The starting design is an antibody Fv that sits against a largely helical face of a bacterial DNA-binding transcriptional regulator of the XRE family.

Target: MAVSYNKLWKLLIDRNMNKTQLCEKAKISTNAMARLGRNEDVRVEVLTKICVELGCTMDEIMEIIPNQ

Starting design: VH: QVQLVQSGAEVKKPGASVKVSCKASGYNIENGLISWVRQAPGQGIEWMGWIARIFDVTNYAQKVQGRVTMTTDRSTSTAYMDLRSLRSDDTAVYYCARSHLPDSPGEDPDSHMDVWGQGTTVTVSS VL: DVVMTQSPLSLPVTLGQPASISCRSSQSLLASNGNNKLNWFQQRPGQSPRRLIYKASNRDSGVPDRFSGSGSGTDFTLKISRVEAEDVGFYYCMQSVSSNDTFGGGTKVEIK

Predicted structure:
């Protein structure tokens, strides 16, 4: 089982927001952002900060990819 | 005025590759994503994937995963879709479509697949 | 993947009469902000698709007001209040709630 954050990138376009703006507004590190871009594990706190900033739920920024 | 202009028709044999271009004018191609879809003769629309250079990510449909590469060239404002190991069932009209960052921040914008290219016919036959 | 099911597949209609196209999704398309991530596209014969409706019910600029979208969650409808000759073609719904965009199978509108 693996995770994908491709829903996040679509959502950021909908919100007219780039990576730098999200890092600043959600108060997450550039290292965490880079890991999201590579679909790597991040702390749940990172996801929570993003969801609070964007006014969304975790299922709106991530999805589970079977067989990985 | 925003416009997507695609490369011309291609005829290929099975096993070859095709690279379709999609030139954007009237906006910065890297401010958003470019989606690629295709439509086989007499069939509906099949999503192939998207590339979002602003985030350095690509997302490919499972059916073409491993055979497709989507790229952009900022200097020419052009997106590319390279499909390899072509089969006869890859015969289709290929379209690019854009979603771009809206002028207003914060809310769901109205830009997802709002502008489409004219299509590129790719025929794969022996 | 989110499966999109359209009906009917073929819709012959008399000029000036209403037409109605149904789209059903295998999962809810309703986002937490109240927007349904459902779009409608028109493809006239020999042309590329054109977006008509976004977020289930909002008409794009330049789309005649005889087109309207409705529905929420899993069931959506595109209506043409009075079909004109230029409305002939294929109509597709598309979901964008998942990372993959998936389209319905299409509905052919034709004048009988």
């Amino acid at each position: 089982m693996a995770v994908s954050y491709n829903k996040l990138w679509k959502l950021l376009i909908d919100r007219n927001m780039n990576k730098t703006q999200l890092c600043e507004k959600a108060k997450i590190s550039t290292n965490a952002m880079a890991r999201l871009g590579r679909n790597e594990d991040v702390r749940v706190e990172v996801l929570t900060k993003i969801c609070v900033e964007l006014g969304c739920t975790m299922d709106e920024i991530m999805e589970i990819i079977p067989n990985q | 005025q925003v416009q997507l202009v695609q490369s011309g028709a291609e005829v290929k044999k099975p096993g070859a590759s095709v690279k379709v271009s999609c030139k954007a004018s009237g906006y910065n191609i890297e401010n958003g994503l470019i989606s690629w879809v295709r439509q086989a003769p007499g069939q509906g629309i099949e999503w192939m994937g998207w590339i979002a250079r602003i985030f350095d990510v690509t997302n490919y449909a499972q059916k073409v995963q491993g055979r497709v590469t989507m790229t952009t060239d900022r200097s020419t404002s052009t997106a590319y879709m390279d499909l390899r190991s072509l089969r006869s069932d890859d015969t289709a009209v290929y379209y690019c479509a854009r979603s771009h960052l809206p002028d207003s921040p914060g809310e769901d914008p109205d830009s997802h697949m709002d502008v489409w290219g004219q299509g590129t016919t790719v025929t794969v036959s022996s | 993947d989110v499966v999109m099911t359209q009906s009917p597949l073929s819709l012959p209609v008399t000029l000036g009469q209403p037409a109605s196209i149904s789209c059903r999704s295998s999962q809810s398309l309703l986002a937490s902000n109240g927007n349904n991530k459902l779009n409608w596209f028109q493809q006239r014969p020999g042309q590329s698709p054109r977006r008509l409706i976004y977020k289930a019910s909002n008409r794009d600029s330049g789309v005649p007001d005889r087109f309207s979208g409705s529905g929420s969650g899993t069931d959506f409808t595109l209506k043409i209040s009075r079909v004109e000759a230029e409305d002939v073609g294929f109509y597709y719904c598309m979901q964008s709630v998942s990372s993959n965009d998936t389209f319905g199978g299409g509905t052919k509108v034709e004048i009988k």

Numbering runs sequentially along each chain. Binder residues carry VH or VL, and unprefixed residues belong to the target. Every structure and outcome here is a computed prediction, untested by experiment.

VH F55 nestles among W9, L12, I13, N18 and K19, while VH W50 covers N6, W9 and K10. VH L33 and VH L101 both meet I13. Salt bridges join VL K37 to D14 and VL D101 to K10. Each candidate applies swaps to the working design, the best so far.

## Candidate 1

Q: What would you expect from VH P102G/D108E with VL A31R?

A: An improvement in predicted binding, making this the working design. VL R31 gains a salt bridge to D14 and rests against E60, which alanine only grazed. VH G102 keeps the backbone hydrogen bond to N16, and VH E108 eases a close approach between negative charges at D14. Better charge matching may explain the gain, though no swap is isolated.

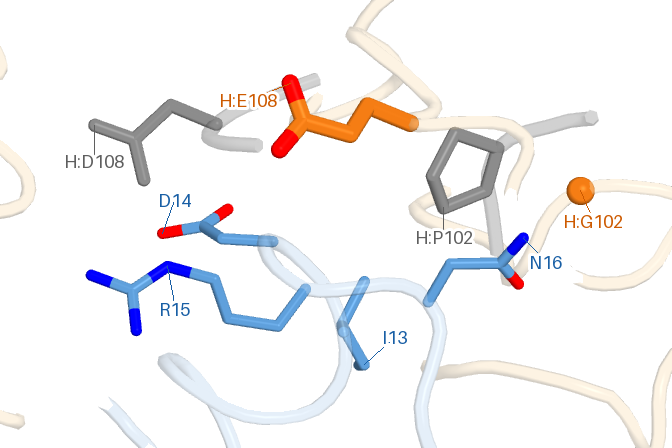
VH P102G/D108E near I13, D14, R15 and N16, with old side chains gray, new ones orange and target residues blue. Here and below, any dashes link polar atoms that lie close in one sampled model; only those that persist from model to model count as bonds in the text.

## Candidate 2

Q: True or false: VH F55L with VL R31S changes binding very little.

A: False; predicted binding deteriorates. Leucine loses side-chain contact with K19, and D14 loses its salt bridges to both VL R31 and VL K37. Either swap could contribute.

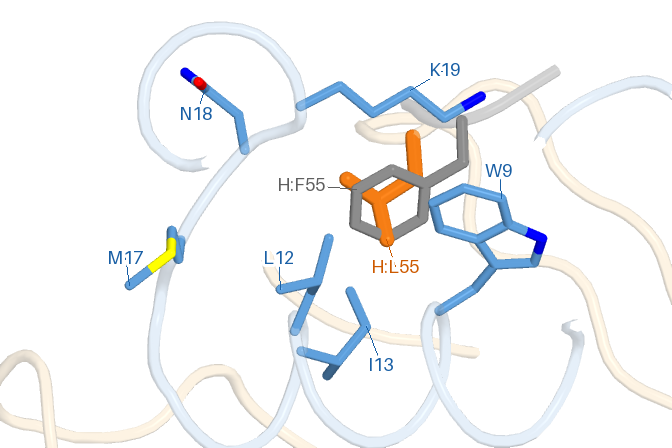
VH F55L among W9, L12, I13, N18 and K19.

## Candidate 3

Q: Is binding lost with VH F55L alone?

A: Yes, predicted binding declines sharply. Leucine reaches the same residues as phenylalanine, though VH S104 loses a hydrogen bond to N16. The flat aromatic ring probably fills this site better. The contacts don't explain why the drop exceeds candidate 2's.

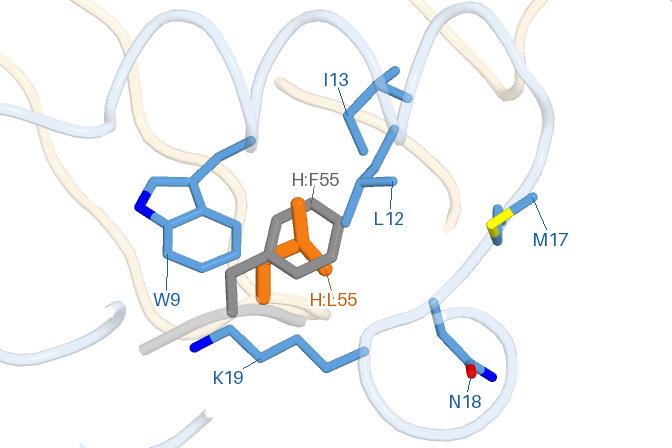
VH F55L beside W9, L12, I13, N18 and K19.

## Candidate 4

Q: Is VH P105D with VL R31Q/S96K likely to harm binding?

A: Yes, it is predicted to be very harmful. VL Q31 gives up the D14 salt bridge, VL K96 loses serine's backbone hydrogen bond to K10, and VH D105 finds no lasting partner. The binder also shifts, weakening the contacts of VH F55 with N18 and K19.

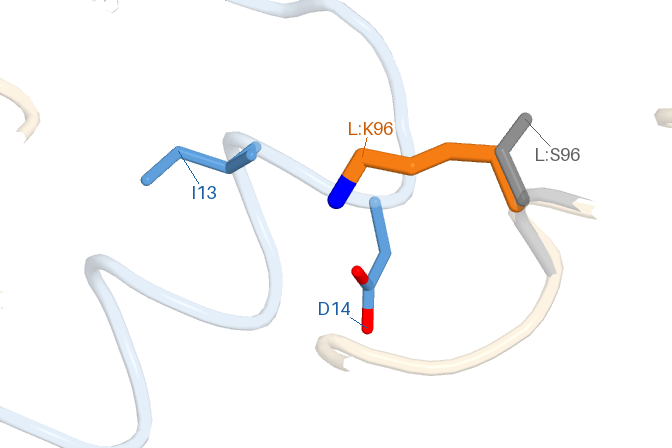
VL S96K near I13 and D14, with the old binder overlaid on the new pose.

## Candidate 5

Q: Does VH T58R leave binding intact?

A: Yes, predicted binding is essentially untouched. Both side chains only skim N6, so the added charge seems to have little to act on. The swap is not kept.

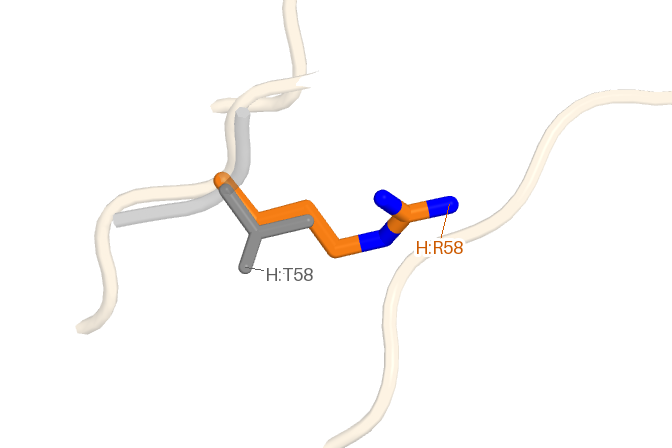
VH T58R, with no target residue close enough to draw.

## Candidate 6

Q: If you tried VL S99Y, what would you anticipate?

A: A decline in predicted binding. Serine's hydrogen bond to E63 gives way to simple packing, probably a poor trade beside a carboxylate. Hydrogen bonds to K19 and G55 also disappear, although VH D56 gains a salt bridge to K19.

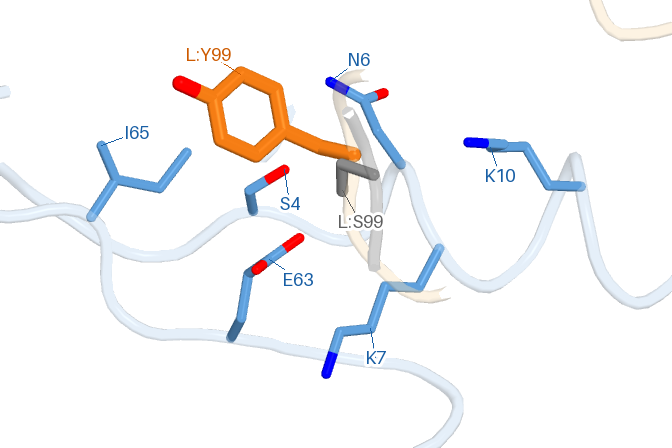
VL S99Y near S4, N6, K10 and E63.

## Candidate 7

Q: True or false: VH F55W/G106E with VL S99D makes little difference.

A: False; modelled binding deteriorates badly. The bulkier VH W55 loses the N18 contact and the backbone hydrogen bond to K19. VL D99 bonds to S4 but brings negative charge beside E63, while VH E106 has no stable contact. Poor fit and repulsion are both plausible causes.

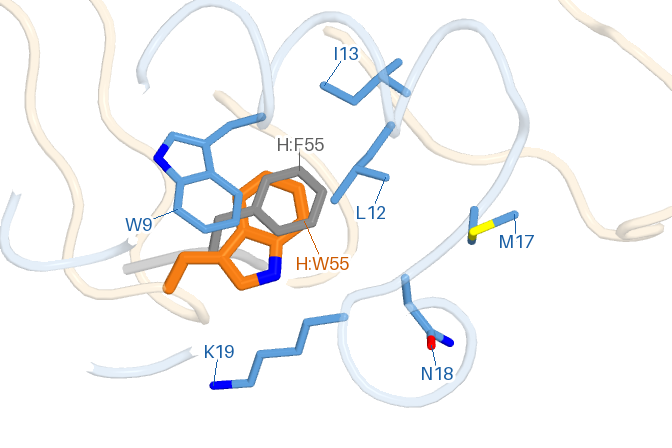
VH F55W among W9, L12, I13, N18 and K19.

## Candidate 8

Q: Is binding lost with VH T58E/P105E/E107R?

A: No, it's predicted to be preserved. VH E58 still skims N6, and the other two positions give up only glancing contact with N16. These fringe sites appear to tolerate charge. The working design stays as it is.

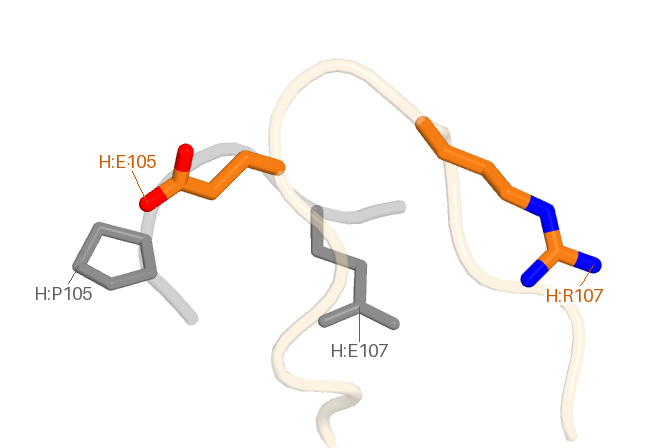
VH P105E/E107R, with the old binder overlaid on the new pose and no target residue close enough to draw.

## Candidate 9

Q: Is VH F55L/H100N/E108Y likely to be harmful?

A: Yes, the predicted harm is large. VH N100 grazes I13 as histidine did, and VH Y108 loses a faint contact with D14. VH L55 keeps its neighbors, but this swap was very costly alone and could account for the result.

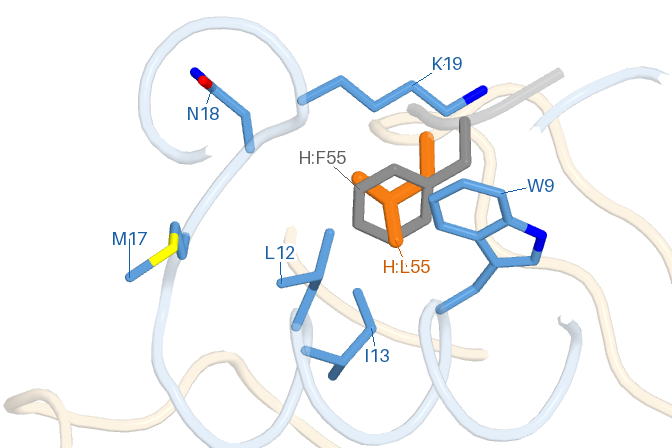
VH F55L with W9, L12, I13, N18 and K19.

## Candidate 10

Q: Does VH L101M leave binding intact?

A: Yes, and predicted binding improves, so the swap joins the working design. Methionine touches I13, N16 and M17 just as leucine did. Its flexible, unbranched chain may fit them more closely, but the contacts alone don't explain the gain.

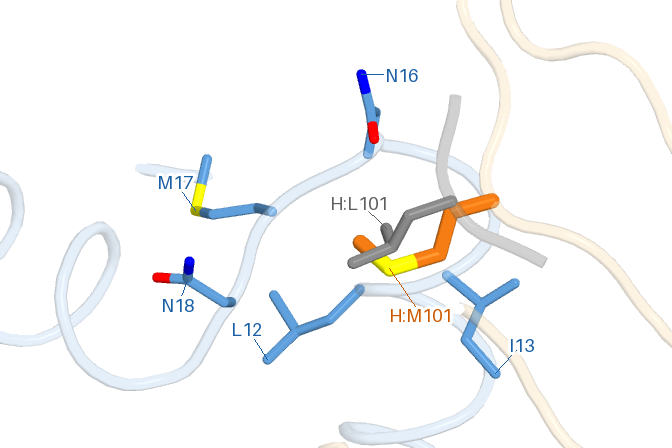
VH L101M against I13, N16, M17 and N18.

## Candidate 11

Q: What would you expect from VH L33V/G102Y with VL S98G?

A: A steep decline in predicted binding. The swapped positions keep their respective contacts with I13, N16 and K10, while VH W50 loses touch with N6. Changed loop flexibility might matter, but the cause is unclear.

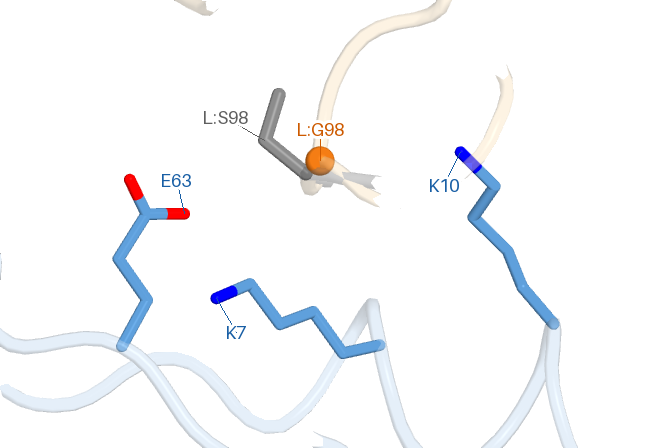
VL S98G near K7, K10 and E63.

## Candidate 12

Q: True or false: VH L33M/P109T changes binding very little.

A: False; predicted binding improves, and both swaps carry forward. VH M33 stays against I13. Where proline only brushed D14, VH T109 hydrogen-bonds to that residue's backbone and to N16. The surrounding loop adds contacts with R15, N16 and Q21, though VH W50 leaves W9. Replacing proline frees a backbone NH and may let the loop settle, but neither swap is tested alone.

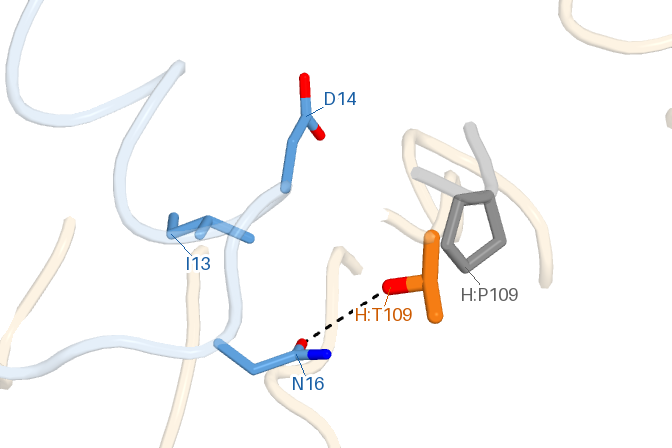
VH P109T beside I13, D14 and N16.

## Candidate 13

Q: Is binding lost with VH G102S?

A: No, predicted binding is preserved. Serine adds a hydrogen bond to N16, but VH S104 loses its own, and contacts with N18 and Q21 slip. The changes may cancel out, and the swap is not kept.

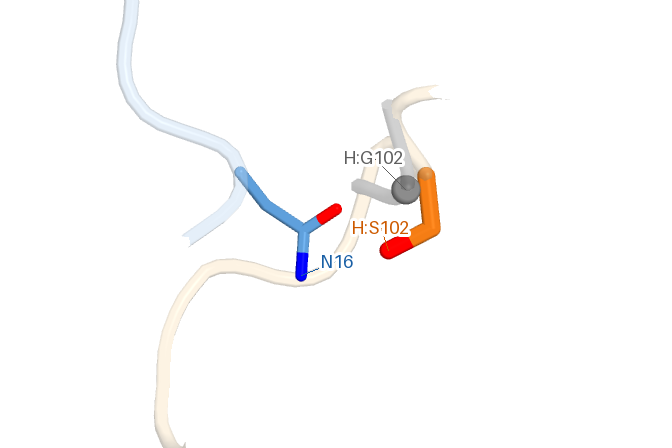
VH G102S next to N16.

## Candidate 14

Q: Is VH W50T with VL R31K likely to be harmful?

A: Yes, predicted binding suffers greatly. The small VH T50 no longer covers N6 and K10. VL K31 stays positive but pairs with E60 instead of D14. The third VH loop also loses several recently gained contacts, so the blame is hard to divide.

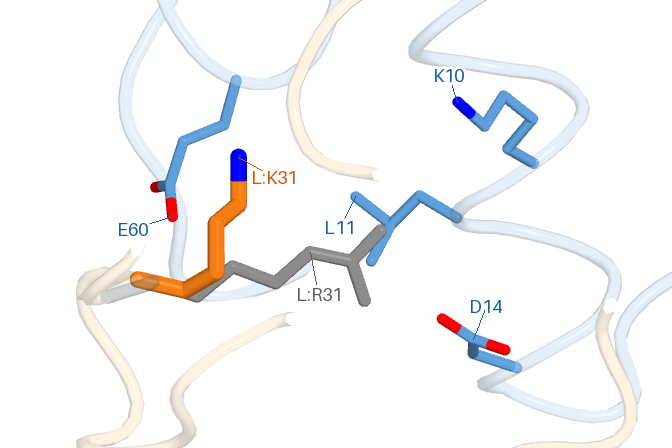
VL R31K near K10, L11, D14 and E60.

## Candidate 15

Q: Does VH F55L/G102S leave binding intact?

A: No, it impairs predicted binding. VH L55 keeps the same neighbors, and VH S102 gains a hydrogen bond to N16 as VH T109 loses one. Since the serine alone was neutral, the missing ring is the likelier cause.

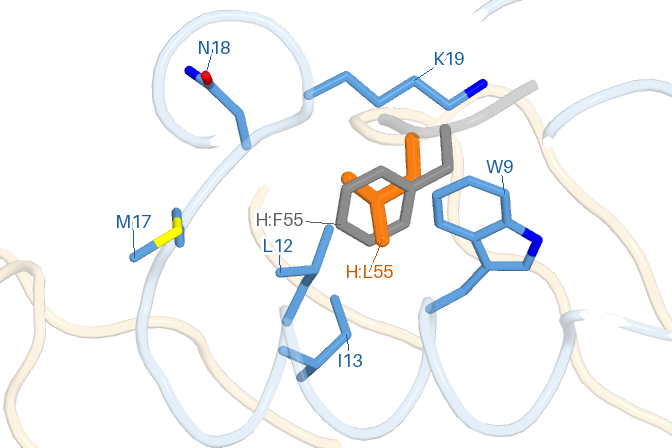
VH F55L amid W9, L12, I13, N18 and K19.

## Candidate 16

Q: If you tried VH T58L with VL V97A, what would you anticipate?

A: Essentially no change in predicted binding. The two positions remain at the margins of N6 and K7, respectively. VH E108 loses a salt bridge to R15 at no evident cost. Neither swap is kept.

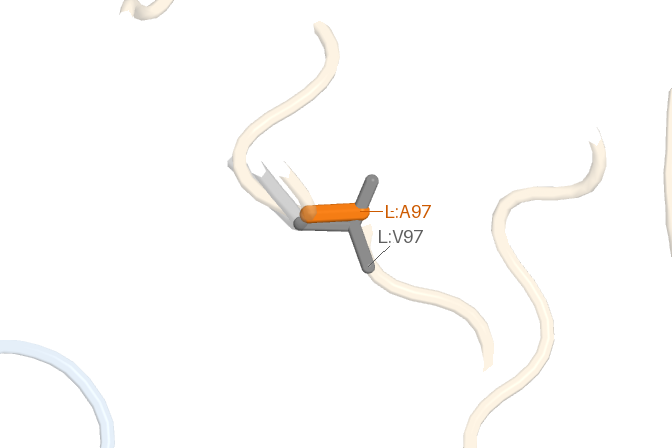
VL V97A, with no target residue close enough to draw.

## Candidate 17

Q: True or false: VH F55A/G106K has little effect on binding.

A: False; predicted binding deteriorates. Alanine reaches only W9, and VH K106 loses glycine's backbone hydrogen bond to R15. VH I54 picks up W9 and I13, perhaps partly making up for the ring.

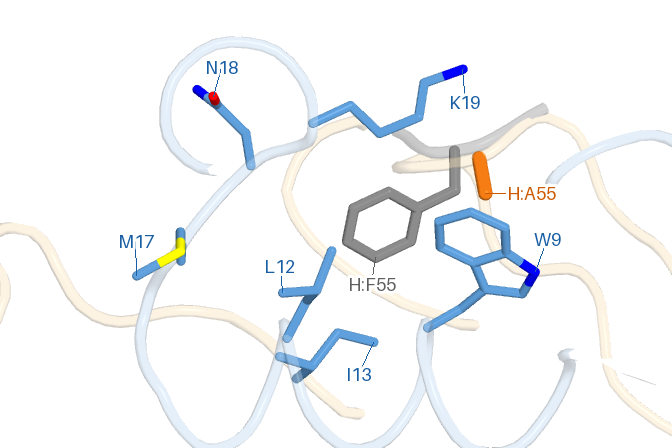
VH F55A facing W9, L12, I13, N18 and K19.

## What this target wants

The best design is candidate 12, predicted to bind far better than the start. It carries VH L33M/L101M/P102G/D108E/P109T and VL A31R.

Final design: VH: QVQLVQSGAEVKKPGASVKVSCKASGYNIENGMISWVRQAPGQGIEWMGWIARIFDVTNYAQKVQGRVTMTTDRSTSTAYMDLRSLRSDDTAVYYCARSHMGDSPGEETDSHMDVWGQGTTVTVSS VL: DVVMTQSPLSLPVTLGQPASISCRSSQSLLRSNGNNKLNWFQQRPGQSPRRLIYKASNRDSGVPDRFSGSGSGTDFTLKISRVEAEDVGFYYCMQSVSSNDTFGGGTKVEIK

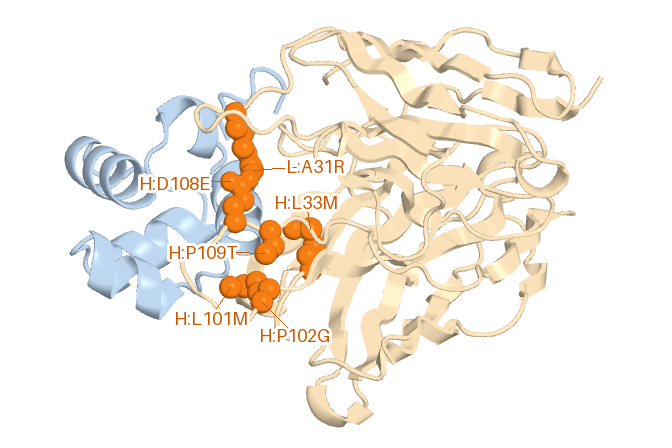
The final complex, with the target pale blue, the binder pale orange and side chains changed from the start as orange spheres.

The predictions favor a hydrophobic center around W9, L12 and I13. Phenylalanine fits at VH 55, where every candidate with leucine, alanine or tryptophan fares worse. Methionine suits VH 101 and is compatible with VH 33. Beside them, tryptophan at VH 50 covers N6 and K10, and a loop with threonine at VH 109 hydrogen-bonds along D14, R15 and N16.

Around that center, they favor matched polar partners: arginine at VL 31 and lysine at VL 37 for D14, aspartate at VL 101 for K10, and serine at VL 99 for E63. Of all these preferences, only those at VH 55, VH 101 and VL 99 rest on single swaps.

Fringe sites such as VH 58 offer little predicted gain. The changes to avoid are resizing the ring at VH 55, shrinking VH W50, stripping D14 of its positive partners, and placing bulk or negative charge beside E63.